The target was a bacterial HIT domain-containing protein.

Target sequence: MRYLAAPWRDKYFEMKQKGCIFCRAAGGRSRRAAEANADSKNFVIMRGEKCFLMLNLFPYTNAHVMAAPYRHIGDVTKLSSVELIEMMEMAQKAVAVMKKLFKCEGFNIGVNQGAASGAGFAGHIHTHIVGRWKGDTNFMTTLARTRVTPSSPLKIYKMFKKAMV

Starting minibinder: SMLENDEKYGKFNGFSIQKDIEKEDGEEVYTYTVRSFYDSGKVKKKTERLKKPLAYFVKKYALN

Co-folded model of the target and the binder:
């Protein structure tokens, strides 16, 4: 059900569709420069050799981050084992931090690919890492039922950056 | 492998891993459930109970 079709929403969609947000976040001038300015602008929390971790700008809960490879690949079956394992290592670190920050009692970690995906950016593989609490609904039910208004993205980003150090 | 196209199930459409954290005798124990989703609508499922971290589970049980 489309509830609001406002011009300012079109402006935000237009910004997202001008390029791959994961490629923008992945692409840096240098590792040092990327960590200083571009990382905070793109909410990149940490970088590995093949993959990086970033805050989801449109979260369903405060405990929602994404890991993605630097390569622009839309099909998980084409990821190298090294890329997939590093993505899961990033998820592993994220869940440890999210447990501390938000007292999560479990986690849903998942990838949707292909045109049938309703939630993700289909052109660049990424995994969502979402915290859970006892009595919580499952990952898909949480996404479909209600929007929880999270704290400011910048505030959440700073919490992750401090906790990852 | 849980993370690939399947002859019976069709084109791979995504996966999820649910990690549940429990305590036994003061130690954390993790229940990992991986589900693979296919364009057919079918779901493959694998569950393991481990004291090992997520990356270990994925390497040992989901990729193979």
């Amino acid at each position: 059900m489309r509830y609001l079709a406002a011009p300012w929403r079109d402006k935000y969609f237009e910004m997202k569709q001008k390029g791959c947000i994961f490629c923008r976040a992945a692409g840096g001038r240098s590792r040092r420069a990327a960590e200083a300015n571009a990382d905070s602008k793109n909410f990149v929390i940490m970088r590995g050799e093949k993959c990086f971790l970033m805050l989801n700008l449109f979260p369903y809960t405060n405990a929602h981050v994404m890991a993605a490879p630097y390569r622009h690949i839309g099909d998980v079956t084409k990821l190298s084992s090294v890329e997939l394992i590093e993505m899961m290592e990033m998820a592993q670190k994220a869940v440890a931090v999210m447990k501390k920050l938000f007292k999560c009692e479990g986690f849903n970690i998942g990838v949707n690919q292909g045109a049938a995906s309703g939630a993700g950016f289909a052109g660049h593989i990424h995994t969502h890492i979402v915290g859970r609490w006892k009595g919580d609904t499952n990952f898909m039910t949480t996404l479909a039922r209600t929007r929880v208004t999270p704290s400011s993205p910048l505030k959440i980003y700073k919490m992750f950056k401090k906790a990852m150090v | 492998s849980m993370l690939e196209n399947d002859e019976k199930y069709g084109k791979f459409n995504g996966f999820s891993i649910q990690k549940d954290i429990e305590k036994e005798d003061g130690e954390e124990v993790y229940t990992y459930t991986v589900r693979s989703f296919y364009d057919s609508g079918k779901v493959k499922k694998k569950t393991e109970r481990l004291k090992k971290p997520l990356a270990y589970f994925v390497k040992k049980y989901a990729l193979n």

All structures and binding outcomes described here were predicted by computer, and none was measured.

## Design 1: Phe15 to Met

With methionine in place of Phe15, computed binding went down, and the starting design remained the incumbent. Phe15, in the binder's first strand, had paired its backbone with target Val111 and packed against the same residue. The mutant could not be placed reliably on the target, but a flexible methionine probably filled this hydrophobic site less well than a broad, rigid ring.

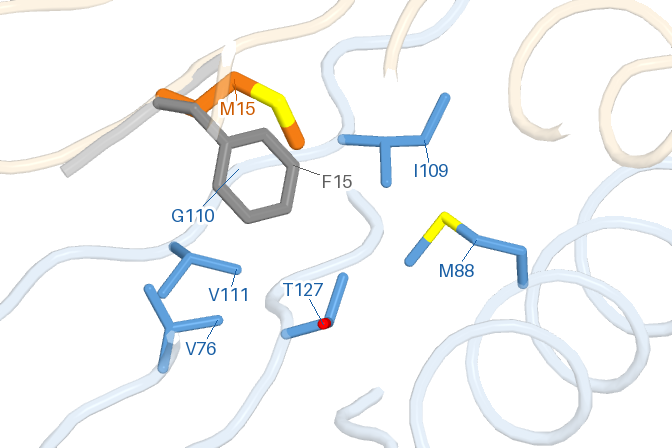
Methionine in place of Phe15, near target Val76, Ile109 and Val111, with the old side chain gray, the new one orange and target residues blue. The close-ups each come from a single predicted structure, whose polar contacts are dashed; a bond that most other predictions lack is treated as absent in the text.

## Design 2: Lys19 to Glu

Glutamate in place of Lys19 ranked worse than the incumbent. Further along the same strand, the lysine had lain against target Phe107 while their backbones hydrogen-bonded. No dependable complex emerged for the mutant, so it was only an inference that a negative charge suited this spot poorly.

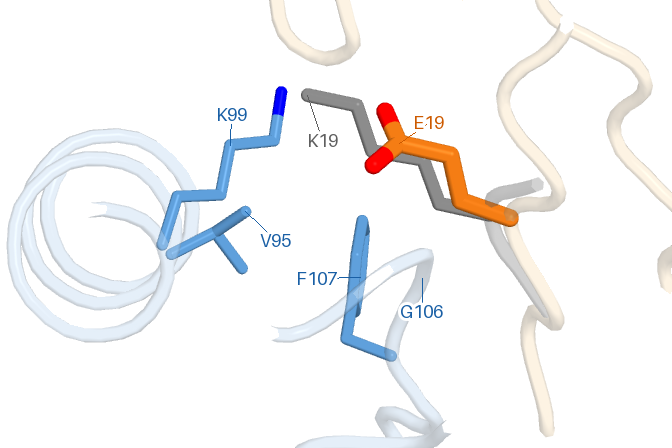
Glutamate in place of Lys19, with target Val95, Lys99 and Phe107.

## Design 3: Leu54 to Trp

Tryptophan in place of Leu54 made a far poorer predicted binder. From the binder's helix, the leucine had nestled among target Ala91, Gln92 and Ile109, where a target helix met a strand, and its backbone had hydrogen-bonded to Gln92. The mutant's binding mode was uncertain; most likely the indole was too large for that space.

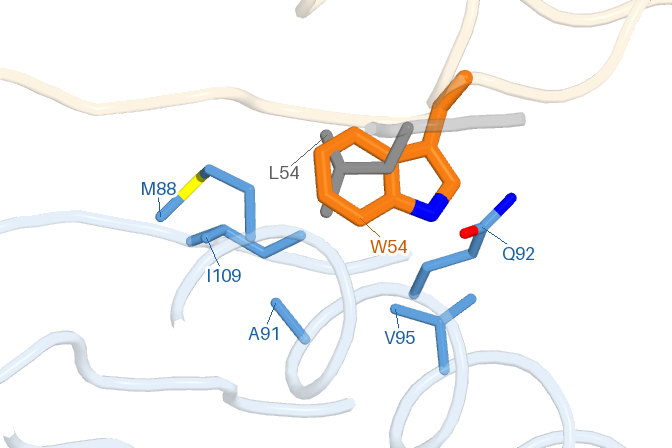
Tryptophan in place of Leu54, among target Ala91, Gln92 and Ile109.

## Design 4: Ile17 to His

Computed binding fell sharply with histidine in place of Ile17. This first-strand residue had paired with target Ile109 through the main chain, which histidine could in principle also do, yet the mutant found no convincing fit. I suspected the loss of isoleucine's strong preference for strands, or the cost of bringing a polar ring into hydrophobic surroundings.

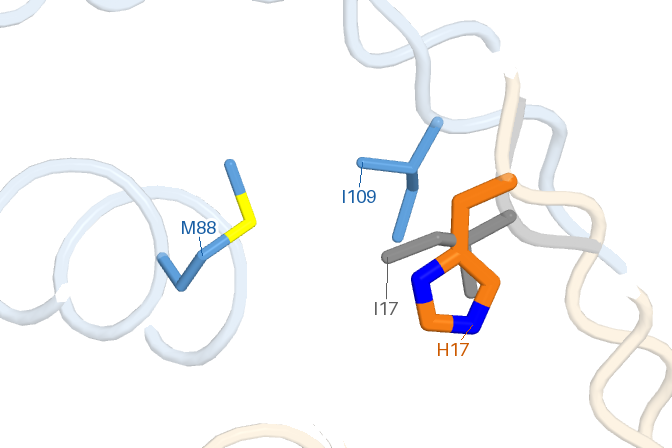
Histidine in place of Ile17, beside target Met88 and Ile109.

## Design 5: Leu63 to Tyr

The design with tyrosine in place of Leu63 scored far below the incumbent. Leu63, in the loop at the binder's C-terminus, had rested on Leu84 and Ile85 of a target helix. The new contacts could not be trusted, but that aliphatic patch plausibly accommodated leucine better than a longer aromatic side chain tipped with a hydroxyl.

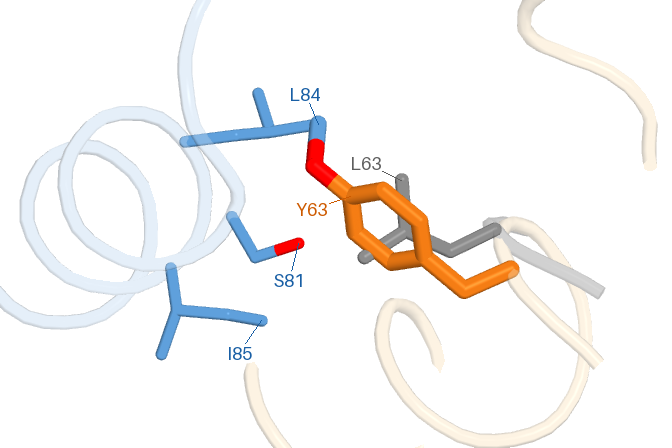
Tyrosine in place of Leu63, with target Ser81, Leu84 and Ile85.

## Design 6: Gln18 to Met

Methionine in place of Gln18 was predicted to be harmless, ranking about level with the incumbent, and was not kept. The glutamine, in the first strand, had packed against target Arg132, whereas methionine only grazed Phe107, Asn108 and Arg132. Next door, binder Lys19 picked up a contact with target Val95. Either these changes offset each other or the glutamine had contributed little.

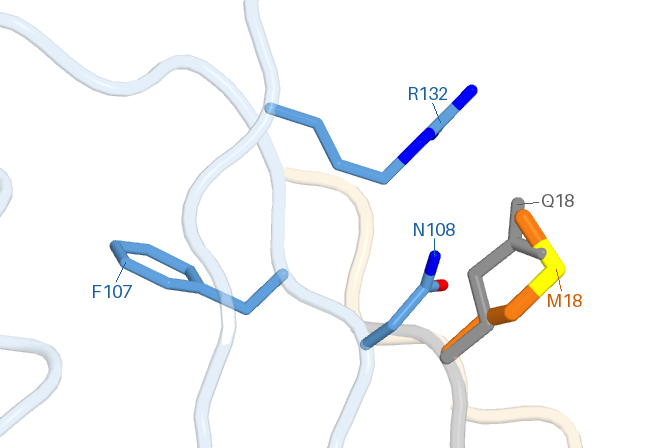
Methionine in place of Gln18, near target Phe107, Asn108 and Arg132.

## Design 7: Phe12 to Asn

Asparagine in place of Phe12 ranked far worse. In the loop leading into the binder's first strand, Phe12 had leaned on target Val76 and Gln113, with a hydrogen bond from its backbone to Gln113. The prediction left the mutant's position unsettled. A small polar amide presumably could not replace the nonpolar surface of the ring.

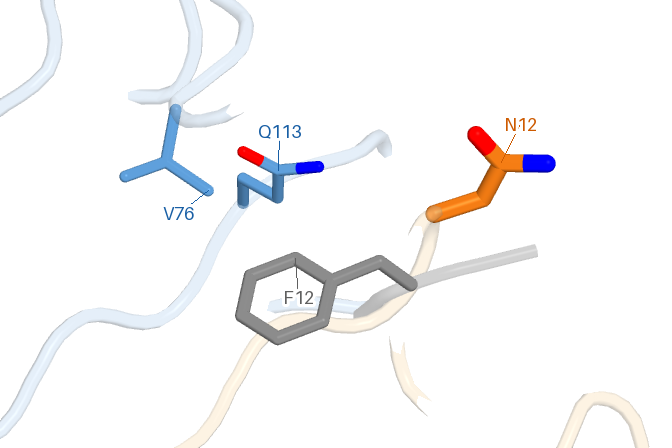
Asparagine in place of Phe12, laid onto the earlier design's pose beside target Val76 and Gln113.

## Design 8: Glu28 to Asp

Aspartate in place of Glu28 lowered computed binding. Glu28 had reached from the binder's second strand to form a salt bridge with target Lys99. Aspartate kept the charge but was shorter by a methylene, which suggested that reach mattered, although there was no reliable structure in which to check the distance.

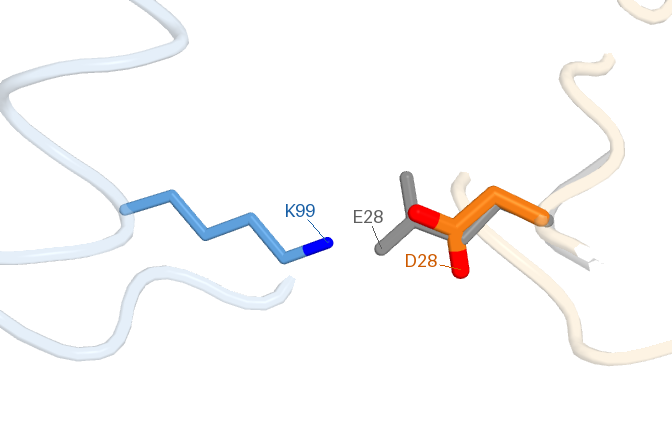
Aspartate in place of Glu28, with target Lys99.

## Design 9: Val58 to Leu

Leucine in place of Val58 was predicted to be harmful. The valine, a turn along the binder's helix from Leu54, had sat against target Met88. Leucine generally suits helices better than valine, so its extra bulk seemed the likelier problem, though the modelled complex was too doubtful to show a clash.

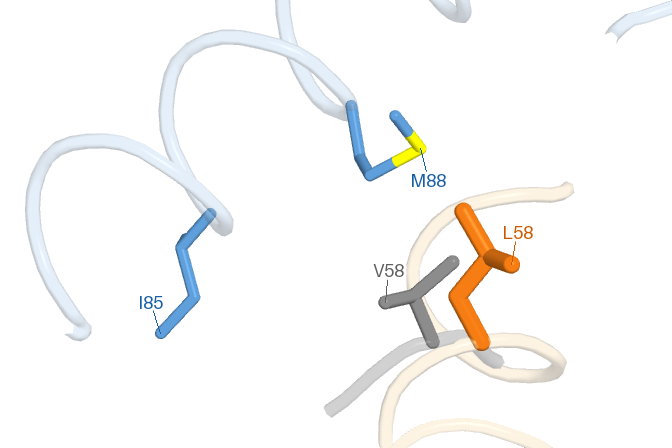
Leucine in place of Val58, near target Ile85 and Met88.

## Design 10: Val58 to Ile

With isoleucine in place of Val58, the design also scored below the incumbent. This mutation preserved valine's beta branch and added just one carbon, yet gave no clear arrangement on the target. Together with the leucine result, it implied that there was little spare room against target Met88, whatever the branching.

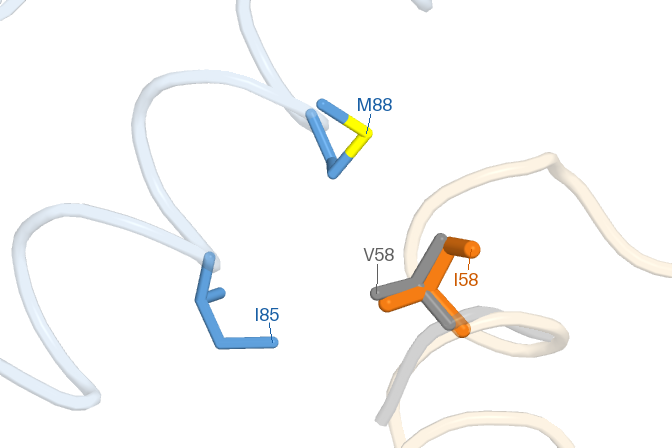
Isoleucine in place of Val58, near target Ile85 and Met88.

## Design 11: Glu28 to Gln

Glutamine in place of Glu28 sent computed binding steeply down. The amide had about the same reach as glutamate but no charge with which to form a salt bridge to target Lys99, and its own contacts remained unresolved. Since aspartate had cost less, charge appeared to matter even more than length.

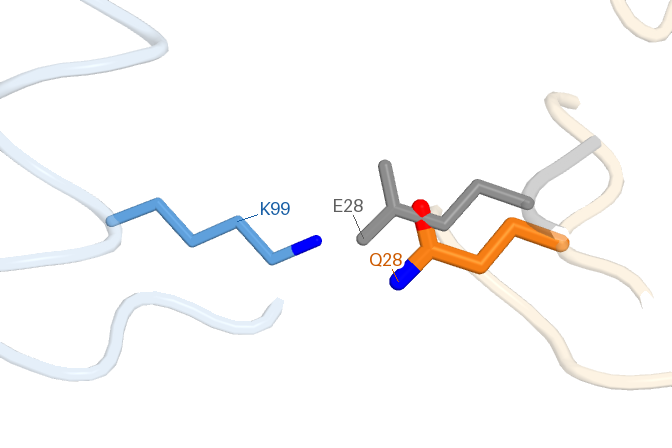
Glutamine in place of Glu28, with target Lys99.

## Design 12: Glu28 to Arg

A far poorer predicted binder resulted from arginine in place of Glu28. The mutation put a positive charge where an acid had paired with target Lys99. Loss of the salt bridge, perhaps compounded by repulsion, was the natural reading, although the mutant had no well-defined placement.

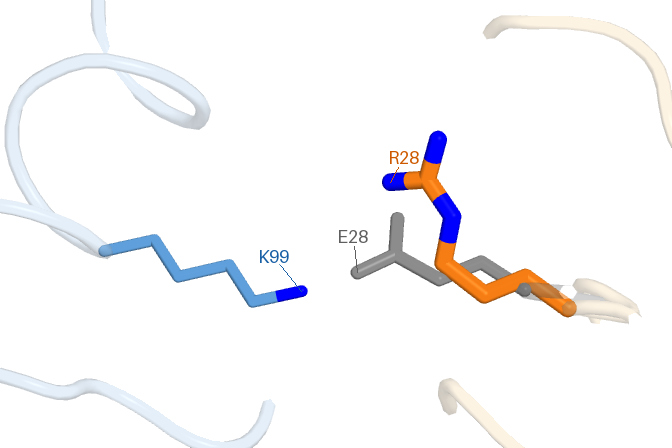
Arginine in place of Glu28, with target Lys99.

## Design 13: Phe15 to Gly

Glycine in place of Phe15 ranked far worse than the incumbent, which was still the starting design. The mutation removed the side chain that had covered target Val111 and probably loosened the strand as well; no credible complex was obtained. The milder loss with methionine fitted the idea that this site needed hydrophobic bulk, which methionine partly supplied.

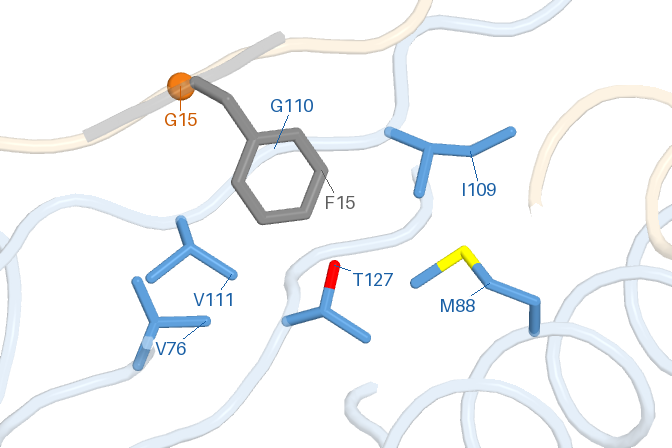
Glycine in place of Phe15, laid onto the earlier design's pose near target Val76, Ile109 and Val111.

## Design 14: Lys19 to Gln

With glutamine in place of Lys19, computed binding went up sharply, and this design became the incumbent. Gln19 kept the main-chain pairing with target Phe107 but lacked the lysine's packing against it. Elsewhere, binder Lys11 gained a salt bridge to target Asp75, and binder Ile21 came to rest against target Gly106.

Because glutamate had ranked worse than lysine, removing the positive charge was not enough by itself. A neutral amide may have been easier than either charge to shield from water at the interface, letting the strand settle better. The local contacts alone did not explain so large a gain.

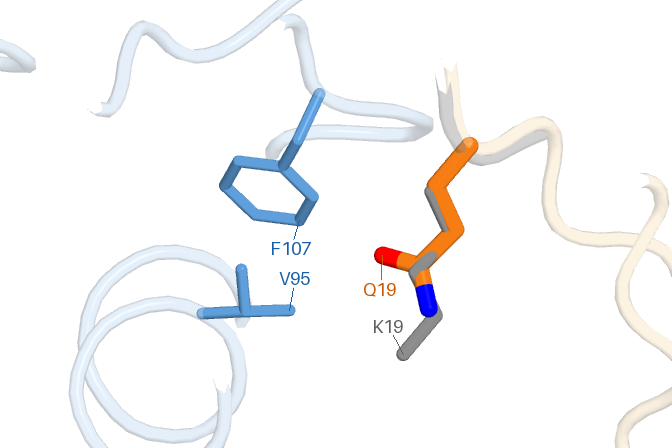
Glutamine in place of Lys19, beside target Val95 and Phe107.

## Design 15: Glu28 to Arg, with Gln19

Arginine in place of Glu28, now in the design carrying Gln19, scored far below that incumbent and was dropped. Once again target Lys99 was deprived of its acidic partner, and the binder could not be positioned with any certainty. Whatever Gln19 had added, it apparently could not make up for reversing this charge.

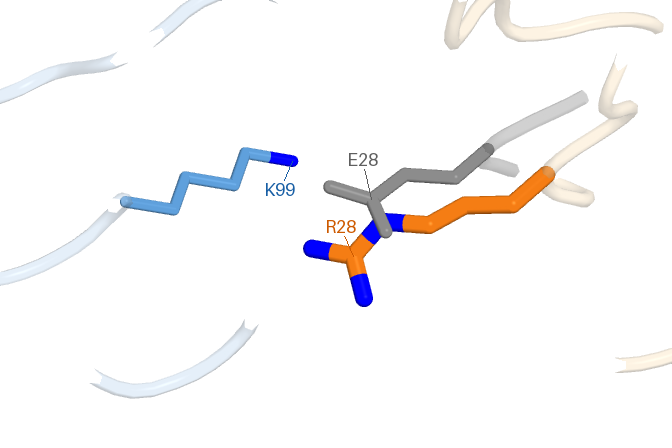
Arginine in place of Glu28 in the Gln19 design, with target Lys99.

## Design 16: Ser16 to Leu, with Gln19

Leucine in place of Ser16 ranked better than the incumbent and was kept. The serine, in the first strand, had only brushed target Ile109 and Gly110, while the larger leucine packed against Asn108. Binder Phe12 recovered the packing and backbone hydrogen bond with target Gln113 seen in the starting design, and binder Phe15 gained contact with target Gly110 while losing it with Leu84.

The salt bridge from binder Lys11 to target Asp75 disappeared, suggesting that it was dispensable. Leucine probably helped by covering more of the target's strand, though the shifts around it may also have contributed.

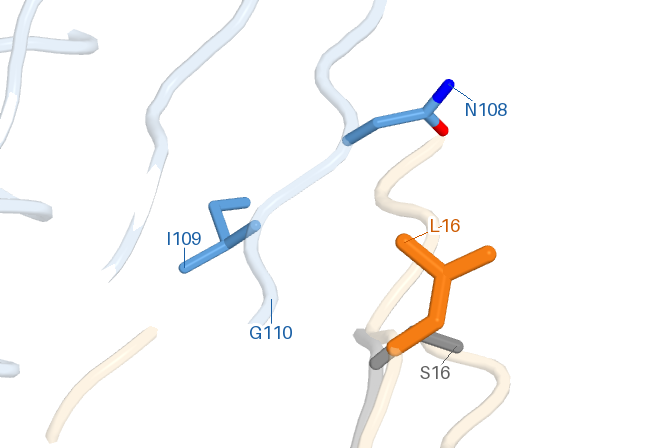
Leucine in place of Ser16, with target Asn108, Ile109 and Gly110.

## The best design

The best design combined glutamine in place of Lys19 with leucine in place of Ser16, and was a far better predicted binder than the start.

Final sequence: SMLENDEKYGKFNGFLIQQDIEKEDGEEVYTYTVRSFYDSGKVKKKTERLKKPLAYFVKKYALN

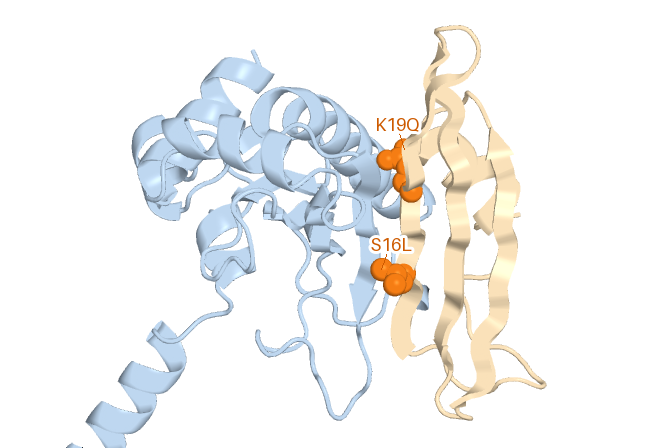
The whole final complex, with the target pale blue, the binder pale orange and the changed side chains, Leu16 and Gln19, as orange spheres.

## What the predictions favored

The predictions favored a binder that laid a strand alongside the target's own. Binder Asn13, Phe15, Ile17, Gln19 and Ile21 paired through their backbones with target Gln113, Val111, Ile109, Phe107 and Glu105, respectively. Side chains still mattered along this stretch: the preferred choices were aromatic rings at 12 and 15 against target Val76 and Val111, leucine at 16 over Asn108, a beta-branched hydrophobic residue at 17 and a neutral amide at 19. Position 18 accepted either glutamine or methionine.

Against the target's helix, the preference was for aliphatic side chains of closely matched size, with binder Leu54 at target Ala91 and Gln92, Val58 on Met88, and Leu63 on Leu84 and Ile85. Binder Pro53, Ala55 and Lys59 also packed on this helix but were never varied. Target Lys99 was best served by glutamate at binder position 28, apparently for both its charge and its reach.

The predictions argued against giving up the ring at binder position 12 or 15, putting histidine at 17 or a charge at 19, enlarging 54, 58 or 63, and shortening, neutralizing or reversing the acid at 28.